Changing a nanobody against UPF0235 protein F2940_03195

The target is UPF0235 protein F2940_03195 from an Actinomycetota bacterium.

Target sequence: MNDPHLWWEGTATGMNLFVRVVPGAKKSEIAAITAEYVRIRLHAQAVEGQANAELLRFIAQWCNVRKSAVSLVNGEHARLKKVAIDGLYCPPDTTMF

Starting nanobody, numbered sequentially: QVQLVESGGGLVQPGGSLRLSCVASGFTISKYFTNWFRQAPGKEREFVAGVWGRRAFTYYADSVKGRFTVSRDDAKNTVYLQMNSLKPEDTGVYYCKRYGRRSPEPLWGQGTQVTVSS

All structures and effects of sequence changes here are computed predictions, not measurements.

Q: Is predicted binding diminished in the W52K variant?

A: Yes, diminished. In the starting design, our baseline, CDR2's Trp52 lies against target Trp7, Ile33, Pro91, Pro92 and Thr94 and hydrogen-bonds to the Pro91 backbone. Lysine yields no reliable pose; a flexible, charged chain probably suits this largely nonpolar patch poorly.

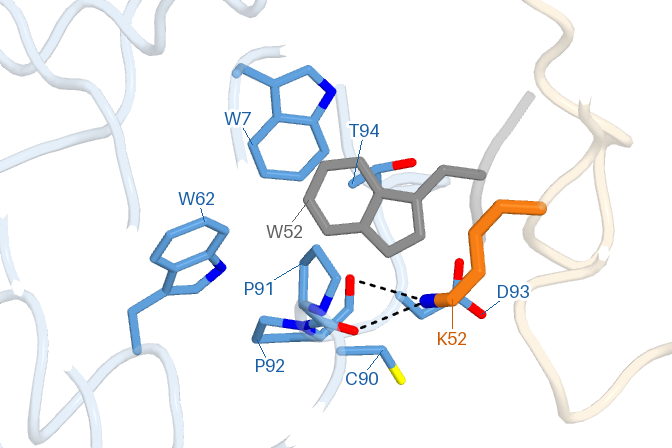
W52K near target Trp7, Pro91 and Thr94, with the old side chain gray, the new one orange and target residues blue. The close-ups each come from a single predicted structure, whose polar contacts are dashed; a bond that most other predictions lack is treated as absent in the text.

Q: Determine whether predicted binding rises after Y99M.

A: No, it falls. Tyr99 in CDR3 hydrogen-bonds to target Asp3 and rests against Asp3 and Trp8. Methionine offers neither ring nor hydroxyl, a plausible reason, though the variant cannot be placed with confidence.

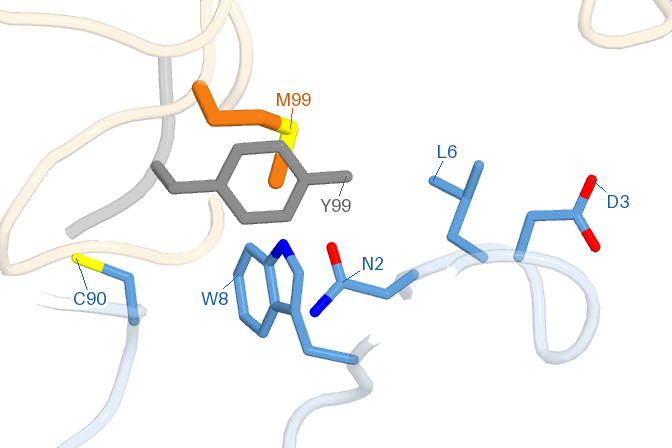
Y99M beside target Asp3 and Trp8.

Q: Claim: the Y99W/G100A variant and the baseline are predicted to bind about equally. True or false?

A: False; the variant is expected to bind worse. Tryptophan keeps an aromatic ring at 99 but changes its shape, while alanine adds a methyl where CDR3's Gly100 grazes target Tyr89 and Cys90. No dependable pose emerges, and either change could be responsible.

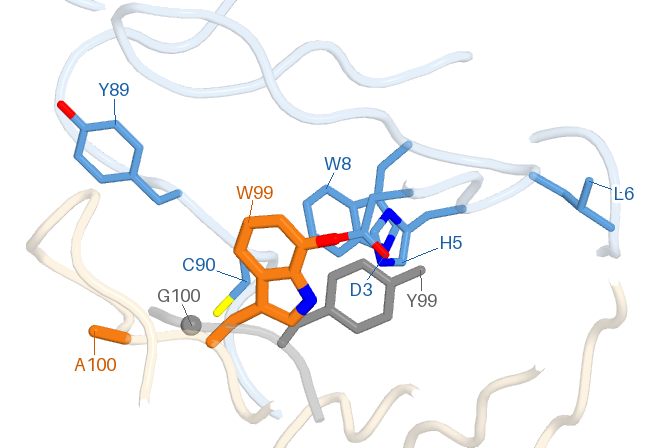
Y99W/G100A near target Asp3, Trp8, Tyr89 and Cys90.

Q: Does Y59W/Y99D/R101S weaken the modelled interaction?

A: Yes, greatly. In the baseline, CDR2's Tyr59 has no consistent partner, while CDR3's Arg101 touches target Cys90 and pairs backbones with Tyr89. The new pose is uncertain, but aspartate at 99 might repel target Asp3.

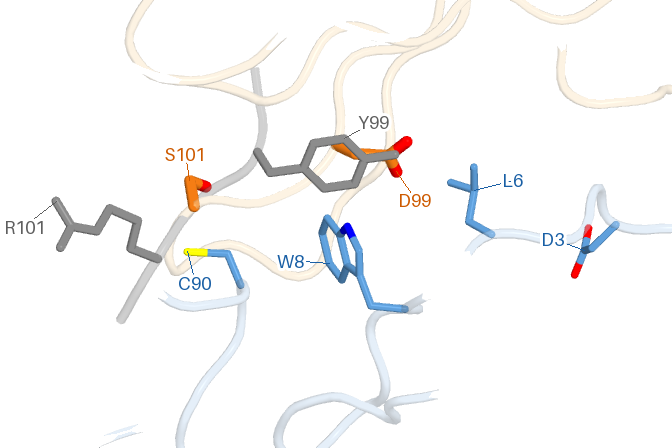
Y99D/R101S near target Asp3, Trp8 and Cys90.

Q: Is predicted binding diminished in the W52Y/R102Y variant?

A: No; it is greatly enhanced, and this variant becomes the baseline. Tyr52 retains contact with target Trp7, Ile33, Pro91 and Thr94, and now hydrogen-bonds to Trp62 and the Pro92 backbone. CDR3's Tyr102 meets target Leu88, as arginine did.

Nearby, binder Arg55 bonds to the target's Ile30 backbone and binder Phe57 settles against Ile30 and Ala32, though binder Arg54 loses its backbone bond to Asp93. A ring with a polar tip seems to suit position 52, but the changes are not tested separately.

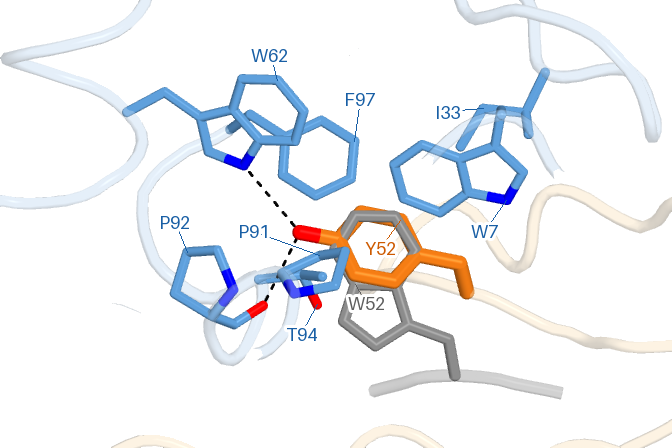
W52Y among target Trp7, Ile33, Trp62 and Pro92.

Q: Determine whether predicted binding rises after R54Y/Y99S.

A: No, it falls steeply. CDR2's position 54 only skims target Thr94 and Thr95 with either residue. Ser99 still touches target Trp8 and Cys90 but loses Asp3, probably because its hydroxyl cannot reach. Binder Tyr102 also leaves target Leu88.

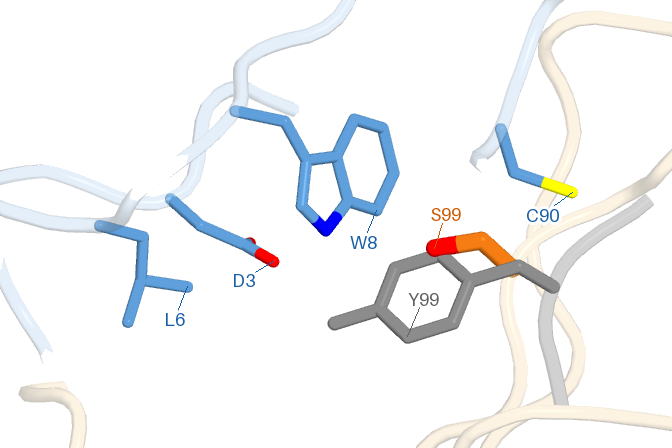
Y99S beside target Asp3, Trp8 and Cys90.

Q: Claim: the K31Y/Y52M variant and the baseline are predicted to bind about equally. True or false?

A: False; the variant is expected to bind far worse. CDR1's position 31 remains at the fringe of target Asp93. Met52 keeps only target Trp7, giving up tyrosine's hydrogen bonds, and binder Arg55 and Phe57 lose their hold around target Ile30. Losing the ring at 52 is the likelier cause.

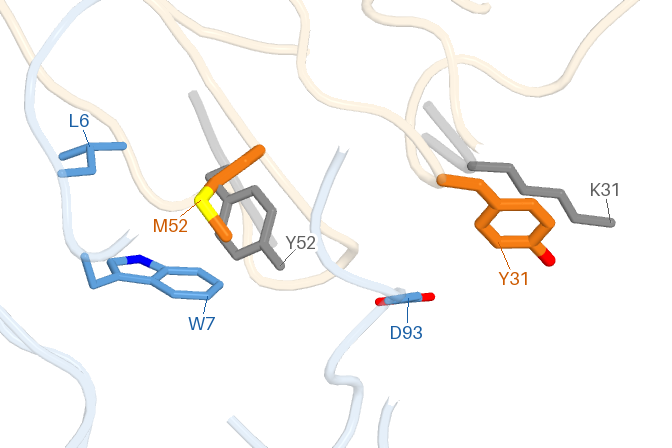
K31Y/Y52M near target Trp7 and Asp93, with the old binder overlaid on the new pose.

Q: Does G53Q/Y99F/G100R weaken the modelled interaction?

A: Yes, it does. Phe99 still lies against target Asp3, Trp8 and Cys90 and adds His5, but cannot hydrogen-bond. Gln53 and Arg100 hardly engage, like the glycines they replace. The binder shifts: its Asn35 bonds to target Asp3, while its Tyr52 loses Trp62 and Pro91, so the cost may extend beyond the missing hydroxyl.

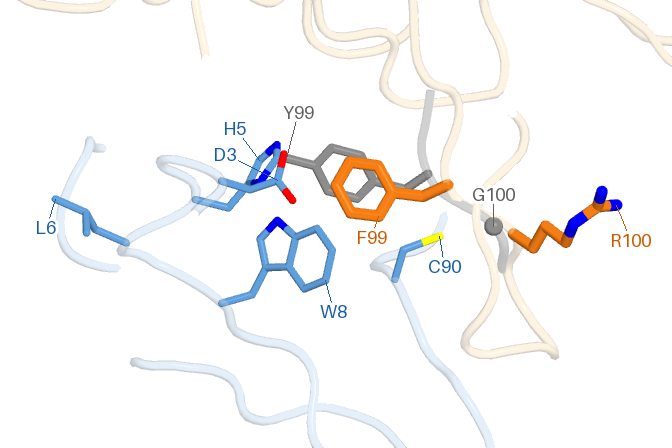
Y99F/G100R near target Asp3, His5 and Trp8.

Q: Is predicted binding diminished in the R54S/Y99E variant?

A: Yes, diminished. Ser54 improves on arginine's glancing contact, bonding to the target's Thr94 backbone and touching Thr95. Glu99, however, loses target Asp3. Trading a hydrogen bond for a like charge plausibly outweighs any gain at 54.

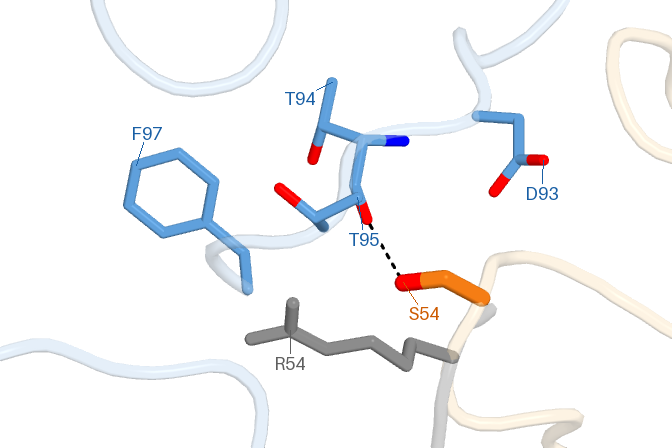
R54S beside target Thr94 and Thr95.

Q: Determine whether predicted binding rises after R101Q/Y102R.

A: No, it stays about flat, and the baseline stands. Gln101 gives up arginine's salt bridge to target Asp93 and contact with Leu88, but keeps the backbone pairing with Tyr89 and touches Cys90, Pro92 and Asp93. Arg102 trades target Leu88 for a bond to the Gly87 backbone. Tolerating arginine here again hints that Tyr52 drove the earlier gain.

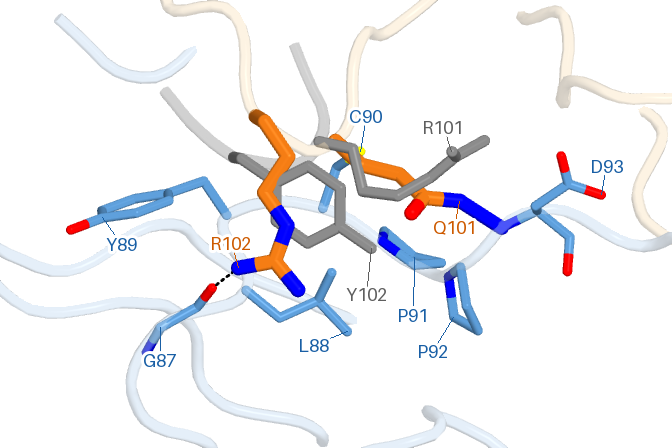
R101Q/Y102R along target Gly87, Leu88, Tyr89 and Asp93.

Q: Claim: the G53R/Y99F/Y102H variant and the baseline are predicted to bind about equally. True or false?

A: False; the variant is expected to bind worse. Arg53 gains bonds to the target backbone at Thr94 and Phe97, but Phe99 loses Asp3 and His102 only brushes Leu88. Binder Arg55 also loses its bond to target Ile30. The missing hydroxyl at 99 is again a suspect, though not isolated.

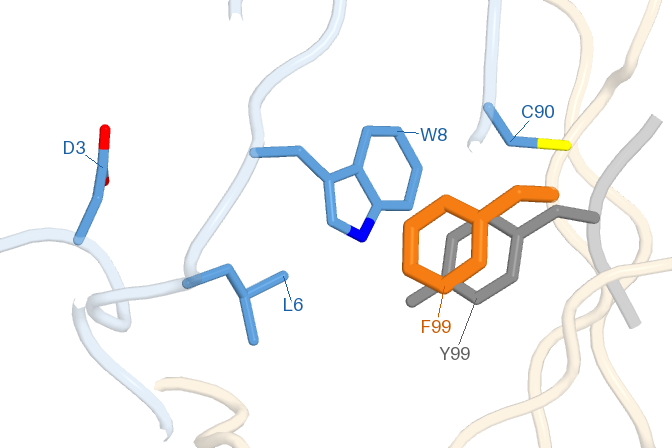
Y99F beside target Asp3, Trp8 and Cys90.

Q: Does F33L weaken the modelled interaction?

A: No, it tightens, and Leu33 joins the baseline. This CDR1 position meets target Trp7, Trp8 and Pro91 before and after, so the contacts do not explain the gain. A smaller hydrophobic side chain may simply fit more comfortably among these rings.

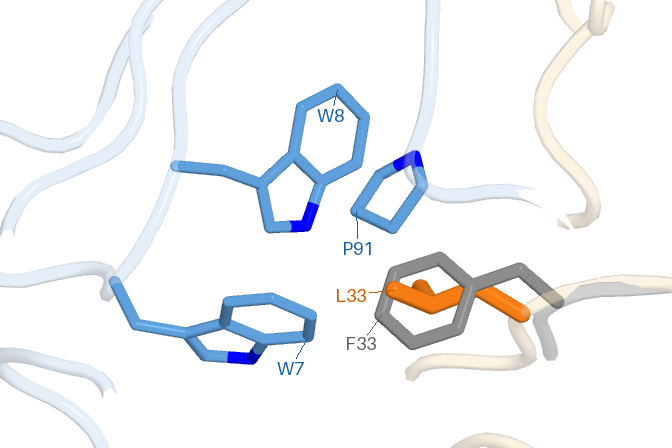
F33L against target Trp7, Trp8 and Pro91.

Q: Is predicted binding diminished in the K31T/Y32A/G100F variant?

A: No; it is enhanced, and all three changes are carried forward. Lys31 touches only target Asp93, whereas Thr31 adds Thr94 and Thr95 and pairs backbones with Thr94. Ala32, replacing an unengaged tyrosine, and Phe100 make only marginal contact.

Binder Arg54 now pairs backbones with target Thr94 and Phe97, although binder Leu33, Arg55 and Tyr102 lose Trp7, Ile30 and Leu88, respectively. Shorter CDR1 side chains may let the target's tail lie closer, but no one change can be credited.

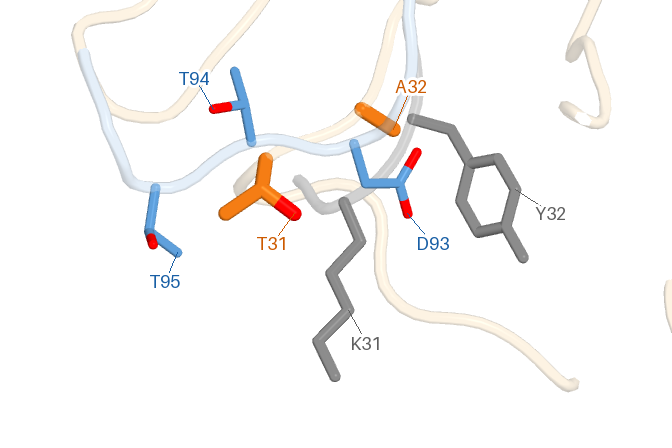
K31T/Y32A near target Asp93, Thr94 and Thr95, with the old binder overlaid on the new pose.

Q: Determine whether predicted binding rises after G53Q/F57L/T58L.

A: No, it falls sharply. CDR2's Phe57 spans target Ile30, Ala32, Ile33 and Phe97, while leucine reaches only Ile33. Gln53 picks up target Phe97, position 58 stays peripheral, and binder Thr31 loses Asp93 and Thr94. This hydrophobic patch probably favors a broad ring.

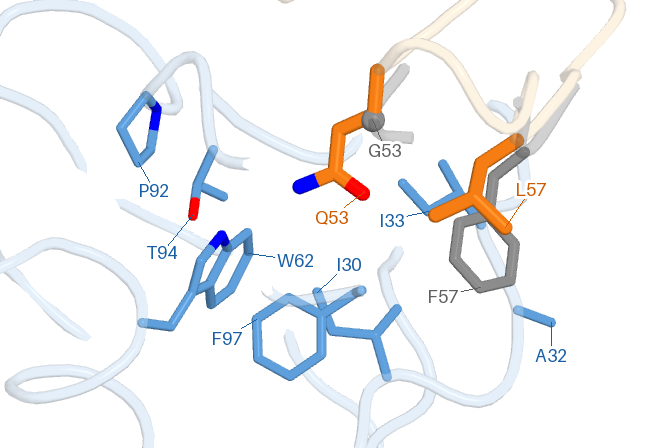
G53Q/F57L near target Ile30, Ala32, Ile33 and Phe97.

Q: Claim: the R101K variant and the baseline are predicted to bind about equally. True or false?

A: True, about equally, and Arg101 stays. Lysine drops arginine's bond to the target's Cys63 backbone but keeps Leu88 and the backbone pairing with Tyr89, while binder Tyr102 regains Leu88. Arginine's particular tip appears dispensable.

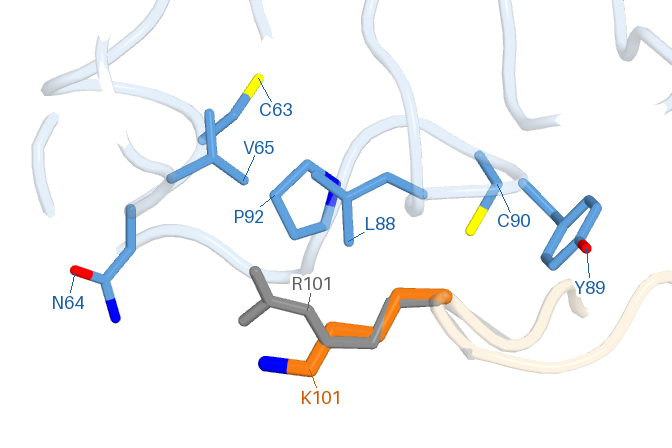
R101K beside target Cys63, Leu88 and Tyr89.

Q: Does Y99K weaken the modelled interaction?

A: Yes, severely. Although its charge might seem to suit target Asp3, Lys99 loses both Asp3 and Trp8, keeping only Cys90. The site apparently needs tyrosine's shape and hydroxyl together.

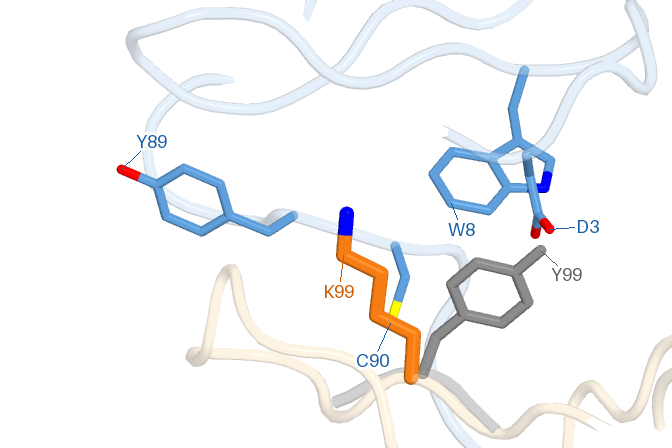
Y99K near target Asp3, Trp8 and Cys90.

Q: Is predicted binding diminished in the T31A/F57T/R101W variant?

A: Yes, greatly diminished. Ala31 retains only target Asp93, Thr57 retains only Ile33, and binder Arg54 loses its backbone pairing with Thr94 and Phe97. Trp101 loses the bond to target Cys63 but keeps Leu88 and Tyr89 and adds Cys90, Pro92 and Asp93. The losses around 31 and 57 probably dominate.

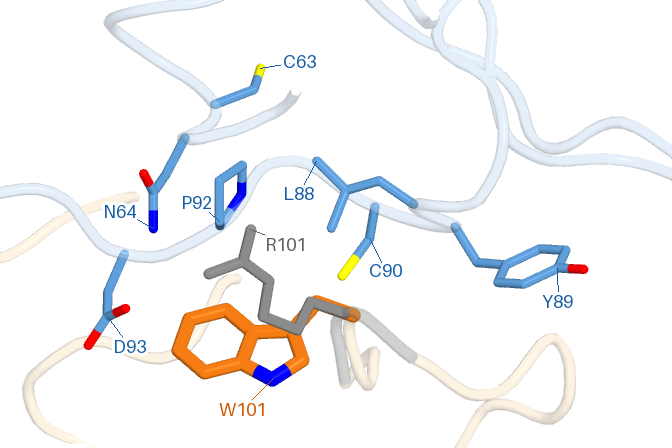
R101W beside target Leu88, Tyr89, Pro92 and Asp93.

The best design is K31T/Y32A/F33L/W52Y/G100F/R102Y, with a confidently modelled interface and far better predicted binding than the start.

Final sequence: QVQLVESGGGLVQPGGSLRLSCVASGFTISTALTNWFRQAPGKEREFVAGVYGRRAFTYYADSVKGRFTVSRDDAKNTVYLQMNSLKPEDTGVYYCKRYFRYSPEPLWGQGTQVTVSS

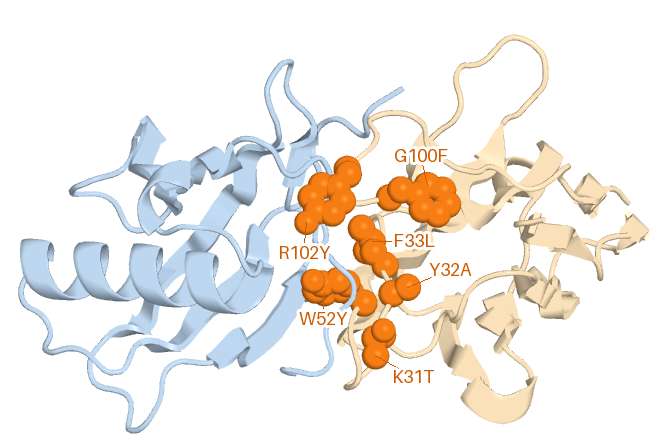
The final complex, with the target pale blue, the binder pale orange and changed side chains as orange spheres.

The predictions favor tyrosine at binder positions 52 and 99. Tyr52 fills the patch around target Trp7, Ile33 and Pro91 while bonding to Trp62 and the Pro92 backbone; Tyr99 lies against Trp8 and bonds to Asp3. They also favor leucine over phenylalanine at 33 and, on evidence from combined changes, phenylalanine at 57 and threonine at 31 alongside Ala32 and Phe100.

In the final model, binder Thr31, Arg54 and Arg55 hold the target's tail through backbone bonds, Tyr59 bonds to Trp7, and Lys97 and Arg98 form salt bridges with Asp3 and Asp93. Binder position 101 pairs backbones with target Tyr89 and tolerates lysine, or glutamine together with Arg102.

The predictions argue against flexible, nonaromatic residues at binder position 52, smaller side chains at 57, and replacing Tyr99, since every variant that does so fares worse.